User: A histidine follows a tyrosine and a proline in a helical stretch of my target, the centromere-binding protein ParB C-terminal domain-containing protein from Nocardia. What suits this surface?

Target: MGDRAERGARRPKRPADSTDILLSLPTELSERLESVIAYTYPHTGVKTKQQFIRAAILRACAEHEARFNDGDRWPAVPKPKGT

Starting minibinder: SAESVFSSLQMMMENFVVSKMSGDSFDELREQMEEAFAFLKREAAKDSPELARKVDEAEALFERFADELEASPPSEAERIMARYSARFREILFN

Here is the predicted structure of the unmutated complex.
Amino acid sequence: MGDRAERGARRPKRPADSTDILLSLPTELSERLESVIAYTYPHTGVKTKQQFIRAAILRACAEHEARFNDGDRWPAVPKPKGT
Amino acid sequence: SAESVFSSLQMMMENFVVSKMSGDSFDELREQMEEAFAFLKREAAKDSPELARKVDEAEALFERFADELEASPPSEAERIMARYSARFREILFN
């Protein structure tokens, strides 16, 4: 009876389409980011560095696509030839 | 100001798009959006009744954006956002 509850029916723990990156920032920029988030949160609903940074990356990618590729996505980068 | 409100709306939409691309639920973002719109309405009312009315209209439109985004494939997410950005500009700057 309880075996089915242990499998298959659970919600996923993580989205399949996410990756992690490691980002270090100059301390002064990191402190600036914290202040910007805290003081703009009532306007934007953005509470975390992760939310702010993820939106910023999306916007920057879109701006480059608009500027250099007529607003279109580029194809995926071929894997580097190793060796 | 209308420019400030538009900037807020754009950032809100960007967060929804990223969540869509990641396969995340919108539940937390919808709650954050509700809080942000409550604040924006209060600030707009200090500016003018006209801006406050526009923010009310923008909130209704944003709900449609979120619903459409949720129902659509992730590959359409940025196109949907661009279409709604144009609509938000019309509301706020006309």
């Amino acid at each position: 009876m309880g075996d089915r509850a242990e499998r298959g029916a659970r919600r996923p723990k993580r989205p399949a389409d996410s990756t992690d990156i490691l980002l270090s920032l100059p301390t002064e920029l990191s402190e600036r980011l914290e202040s910007v988030i805290a003081y703009t949160y009532p306007h934007t609903g953005v509470k975390t560095k992760q939310q702010f940074i993820r939106a910023a990356i999306l916007r920057a990618c879109a701006e480059h696509e608009a500027r250099f590729n007529d607003g279109d996505r580029w194809p995926a980068v071929p894997k580097p030839k190793g060796t | 100001s209308a420019e400030s409100v538009f900037s807020s709306l754009q950032m809100m939409m960007e967060n929804f798009v990223v969540s869509k691309m990641s396969g995340d639920s919108f539940d937390e973002l919808r709650e954050q959006m509700e809080e942000a719109f409550a604040f924006l309405k209060r600030e707009a009312a200090k500016d003018s009744p006209e801006l406050a009315r526009k923010v009310d209209e923008a909130e209704a439109l944003f709900e449609r954006f979120a619903d459409e985004l949720e129902a659509s494939p992730p590959s359409e997410a940025e196109r949907i956002m661009a279409r709604y950005s144009a609509r938000f500009r019309e509301i706020l700057f006309n």

Reply: We can compare each variant with the incumbent, the best design so far. All structures and outcomes here are computed, and none is measured.

User: How does the binder mutation S19R fare?

Reply: S19, in helix 1, has no assignable partners because the starting design lacks a reliable pose. Arginine is predicted to destabilize the complex. The variant is also unplaced, so contacts offer no explanation.

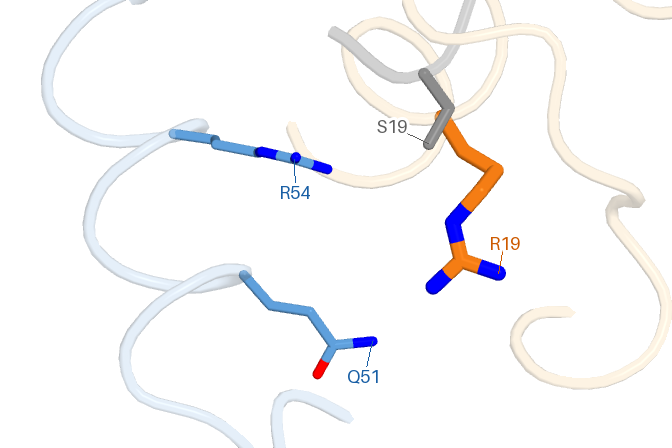
S19R near target Q51 and R54, with the old side chain gray, the new one orange and target residues blue. These views use one predicted model apiece and draw its polar contacts as dashes; the text follows the consensus of the predictions, so the two can differ.

User: And V17I?

Reply: This helix 1 valine likewise has no known partners. The mutation is predicted to destabilize the complex, and no dependable pose emerges to show why.

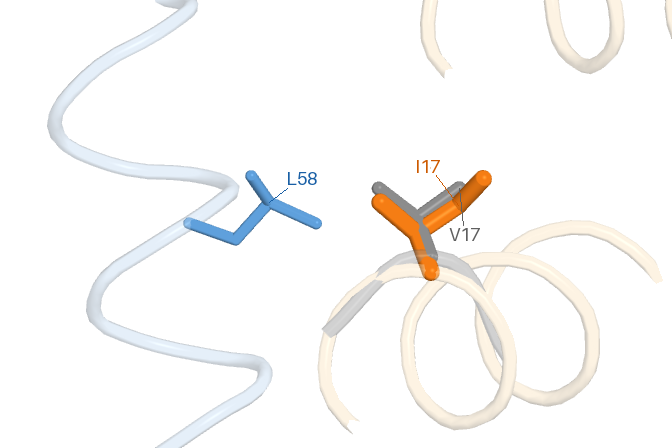
V17I beside target L58.

User: What about Q10D with Q32I?

Reply: These glutamines, in helices 1 and 2, have no defined contacts either. Replacing both is predicted to destabilize the complex. Docking stays uncertain, leaving the cause open and the starting design as incumbent.

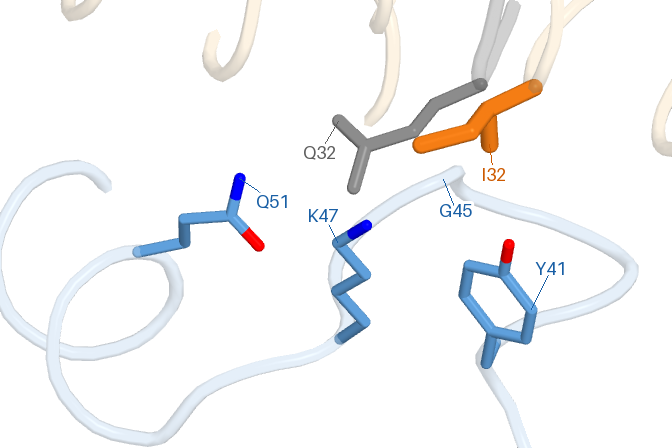
Q32I with target Y41, G45, K47 and Q51.

User: S22A with A36V?

Reply: S22 in helix 1 and A36 in helix 2 begin without established partners. The pair is predicted to stabilize the complex and is carried forward. A credible pose appears, with V36 against target H43 and T44, and A22 grazing target D17 and R54. Valine's extra nonpolar surface may anchor helix 2, though neither mutation is tested alone.

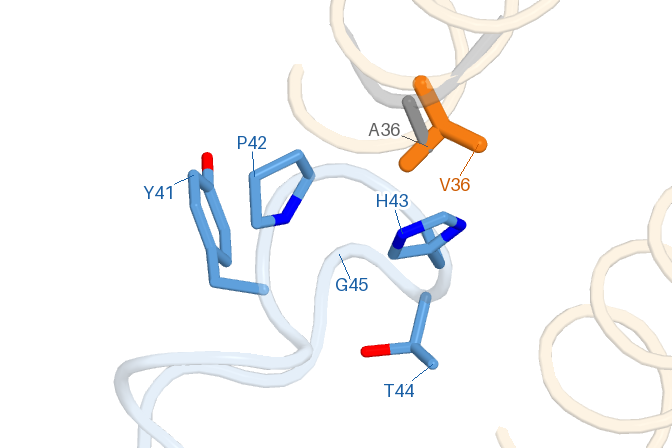
A36V with target Y41 through G45.

User: What happens with S8I and M12Y?

Reply: In helix 1, S8 hydrogen-bonds to the backbone of target H43, and M12 brushes target T44. This variant is predicted to destabilize the complex greatly. It loses its reliable pose, perhaps because one or both larger side chains crowd the target.

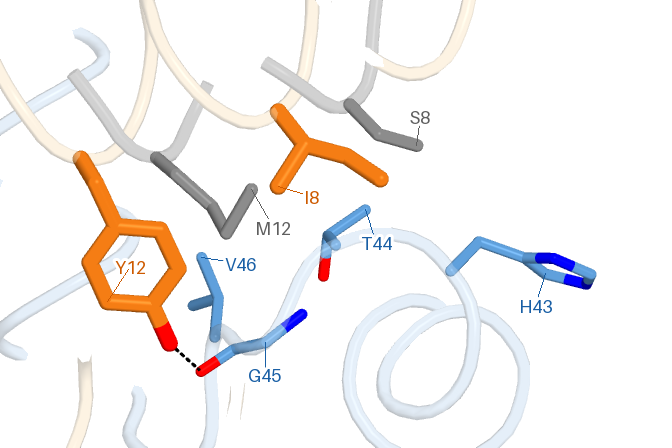
M12Y and S8I near target H43 through V46.

User: And V18D?

Reply: V18, in helix 1, rests against target R54 and L58. Aspartate is predicted to destabilize the complex severely. No trustworthy pose remains. Despite the nearby arginine, burying a charge against leucine is probably too costly.

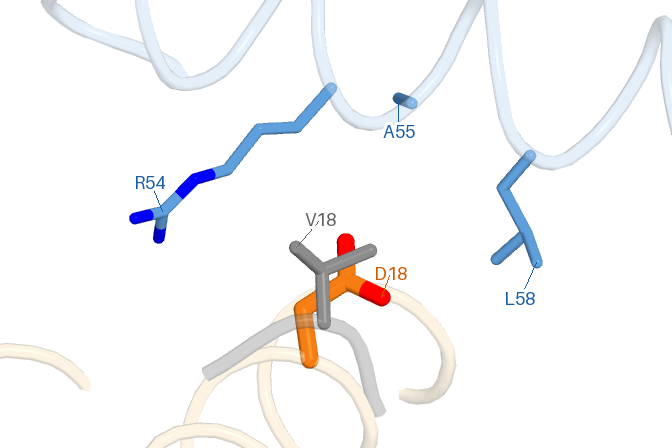
V18D with target R54, A55 and L58.

User: What does Q32D do?

Reply: Q32 lies against target G45 and hydrogen-bonds to target Q51. The mutation is predicted to stabilize the complex and joins the incumbent. D32 forms a salt bridge with target K47, as does binder E28, while binder N15 settles against target V46 and Q51. Pairing negative charge with the lysine plausibly explains the gain.

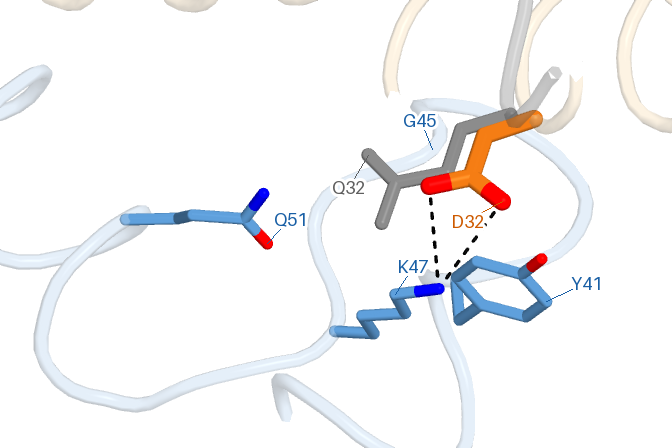
Q32D among target Y41, G45, K47 and Q51.

User: How about S8G?

Reply: Serine supplies that hydrogen bond to the target H43 backbone. Glycine is predicted to stabilize the complex, and it is kept. G8 only skims target H43 and T44, but binder M11 gains packing against target V46 and F52, and D32 hydrogen-bonds to target Y41. Binder E78 also eases away from the similarly charged target E65. Removing the side chain may let the helices seat better.

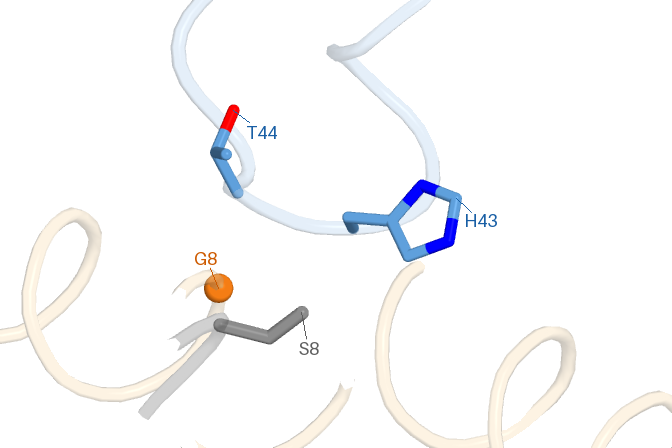
S8G beside target H43 and T44.

User: And S4N?

Reply: S4, early in helix 1, hardly reaches target H43. Predicted stability is about the same, so the incumbent stays. Asparagine makes equally faint contact, suggesting a peripheral position.

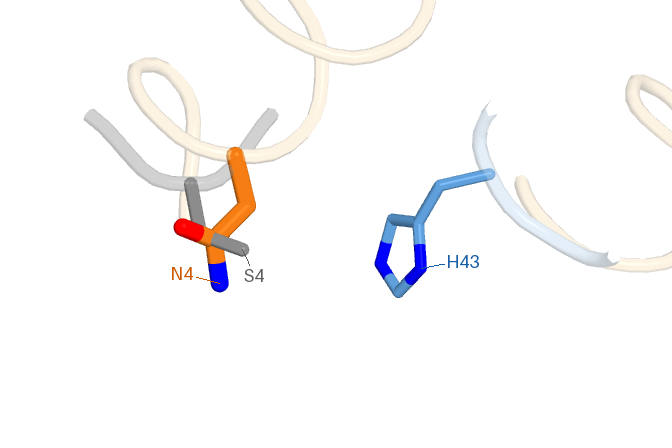
S4N near target H43.

User: G8A together with F39R?

Reply: G8 skims target H43 and T44, while F39, in helix 2, covers target P42 and H43. The combination is predicted to destabilize the complex sharply. A8 grazes H43, R39 retains only P42, and binder D32 and E35 lose their hydrogen bonds to target Y41. Losing the aromatic ring, adding a methyl in a tight spot, or both could shift helix 2.

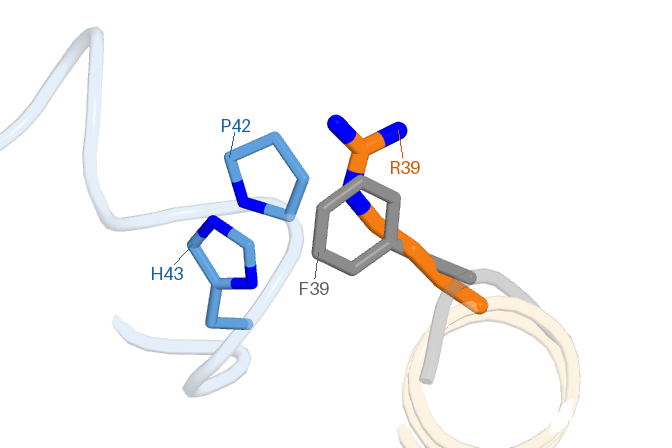
F39R with target P42 and H43.

User: What about E14K and E78K?

Reply: Both glutamates touch target L58. E14, in helix 1, forms a salt bridge with target R59, and E78, in helix 4, with target R73. Reversing both charges is predicted to destabilize the complex greatly. The binder can no longer be placed with confidence, probably because lysines now face arginines, though their separate effects are unknown.

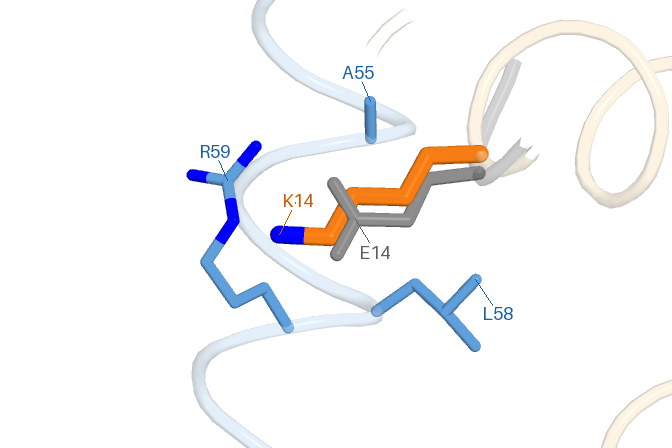
E14K, overlaid on the earlier design's pose, with target A55, L58 and R59.

User: V18M with F39W?

Reply: V18 contacts target R54 and L58, and F39 contacts target P42 and H43. Enlarging both is predicted to destabilize the complex substantially. The new residues keep those partners, but R54 loses a hydrogen bond from binder S19 and a salt bridge from binder D24. Extra bulk may disturb the arginine's polar network.

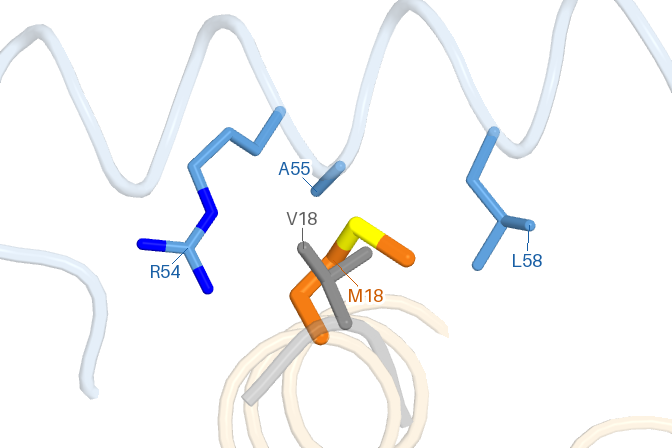
V18M beside target R54, A55 and L58.

User: And V18T with D24E?

Reply: V18 sits against target R54 and L58, while D24, in a binder loop, pairs with R54. This variant is predicted to stabilize the complex and becomes the incumbent. T18 preserves the packing and adds a backbone hydrogen bond to R54, and E24 keeps the salt bridge. Binder E14 gains contact with target A55, although S19 loses its bond to R54. Threonine's valine-like size and glutamate's longer reach may suit the arginine, but the credit cannot be divided.

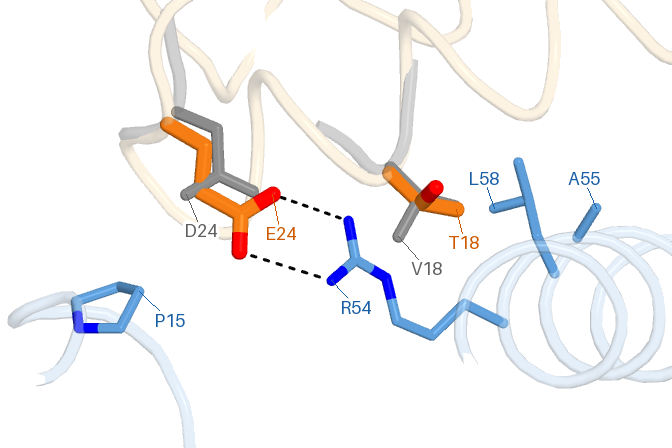
V18T and D24E with target P15, R54, A55 and L58.

User: What does S4K do?

Reply: S4 still has only glancing contact with target H43. Lysine is predicted to leave stability essentially unchanged and is not adopted. It too just brushes H43, consistent with a position at the rim.

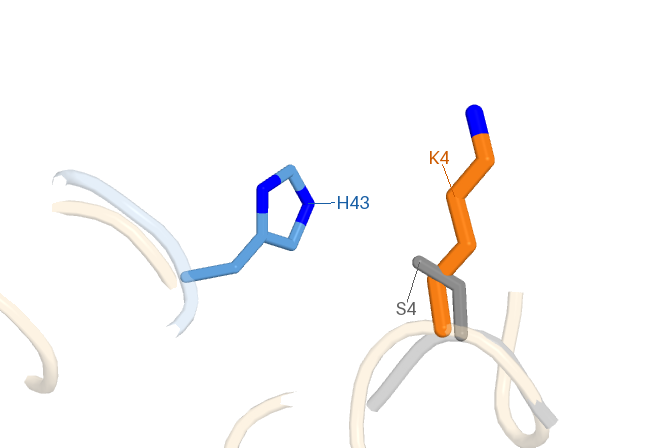
S4K near target H43.

User: How does E78Y fare?

Reply: E78 touches target L58 and pairs with target R73, but again lies near the negative target E65. Tyrosine is predicted to destabilize the complex. It rests on target L58 and A62 without the salt bridge, suggesting that the charge pair outweighs both added packing and relief from repulsion.

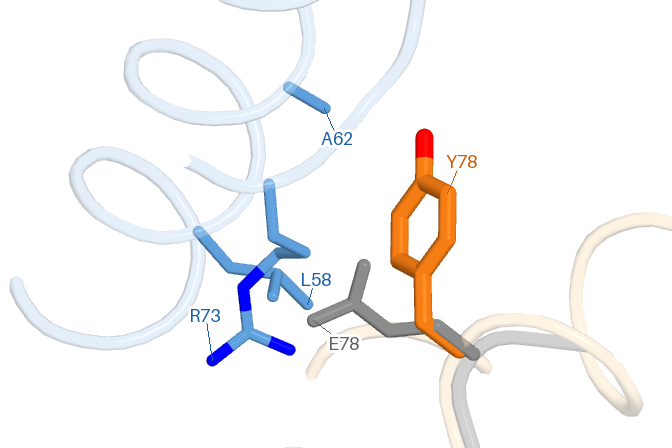
E78Y with target L58, A62 and R73.

User: And M11I with T18V?

Reply: M11, in helix 1, nestles among target T44, V46, F52 and A55. T18 contacts target R54 and L58, with a backbone hydrogen bond to R54. Together the mutations are predicted to destabilize the complex. I11 reaches only T44, and V18 keeps the packing without the bond. Binder E14 loses target A55, and N15 loses target V46 and Q51. Branched isoleucine may fill the pocket less well than flexible methionine, although reverting position 18 may also contribute.

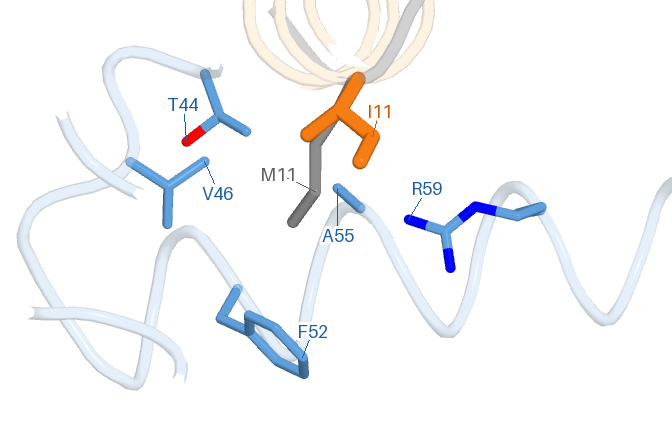
M11I among target T44, V46, F52, A55 and R59.

User: Which design comes out best, and what does this target want?

Reply: The best carries S8G, V18T, S22A, D24E, Q32D and A36V. It has a confidently modelled interface and is predicted to form a far more stable complex than the start.

Final sequence: SAESVFSGLQMMMENFVTSKMAGESFDELREDMEEVFAFLKREAAKDSPELARKVDEAEALFERFADELEASPPSEAERIMARYSARFREILFN

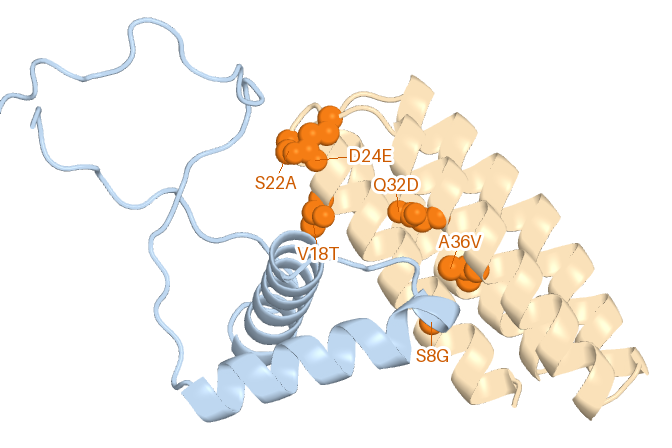
The final complex, with the target pale blue, the binder pale orange and side chains that differ from the start as orange spheres.

The predictions favor acidic binder residues facing the target's basic ones: E14 with R59, E24 with R54, D32 with K47 and E78 with R73. Binder D32 and E35 also hydrogen-bond to target Y41.

They also favor closely fitted packing: a long, flexible M11 reaching target V46 and F52, a compact T18 against target R54 and L58, and nonpolar V36 and aromatic F39 at target H43. Binder M12, N15 and V17 add supporting contacts. Glycine is preferred at binder position 8, while position 4 appears tolerant.

They disfavor aspartate at binder position 18 and removal of the salt bridges. Added bulk at 8, 12 or 18 and replacement of M11 or F39 also look risky, though that evidence comes only from paired mutations.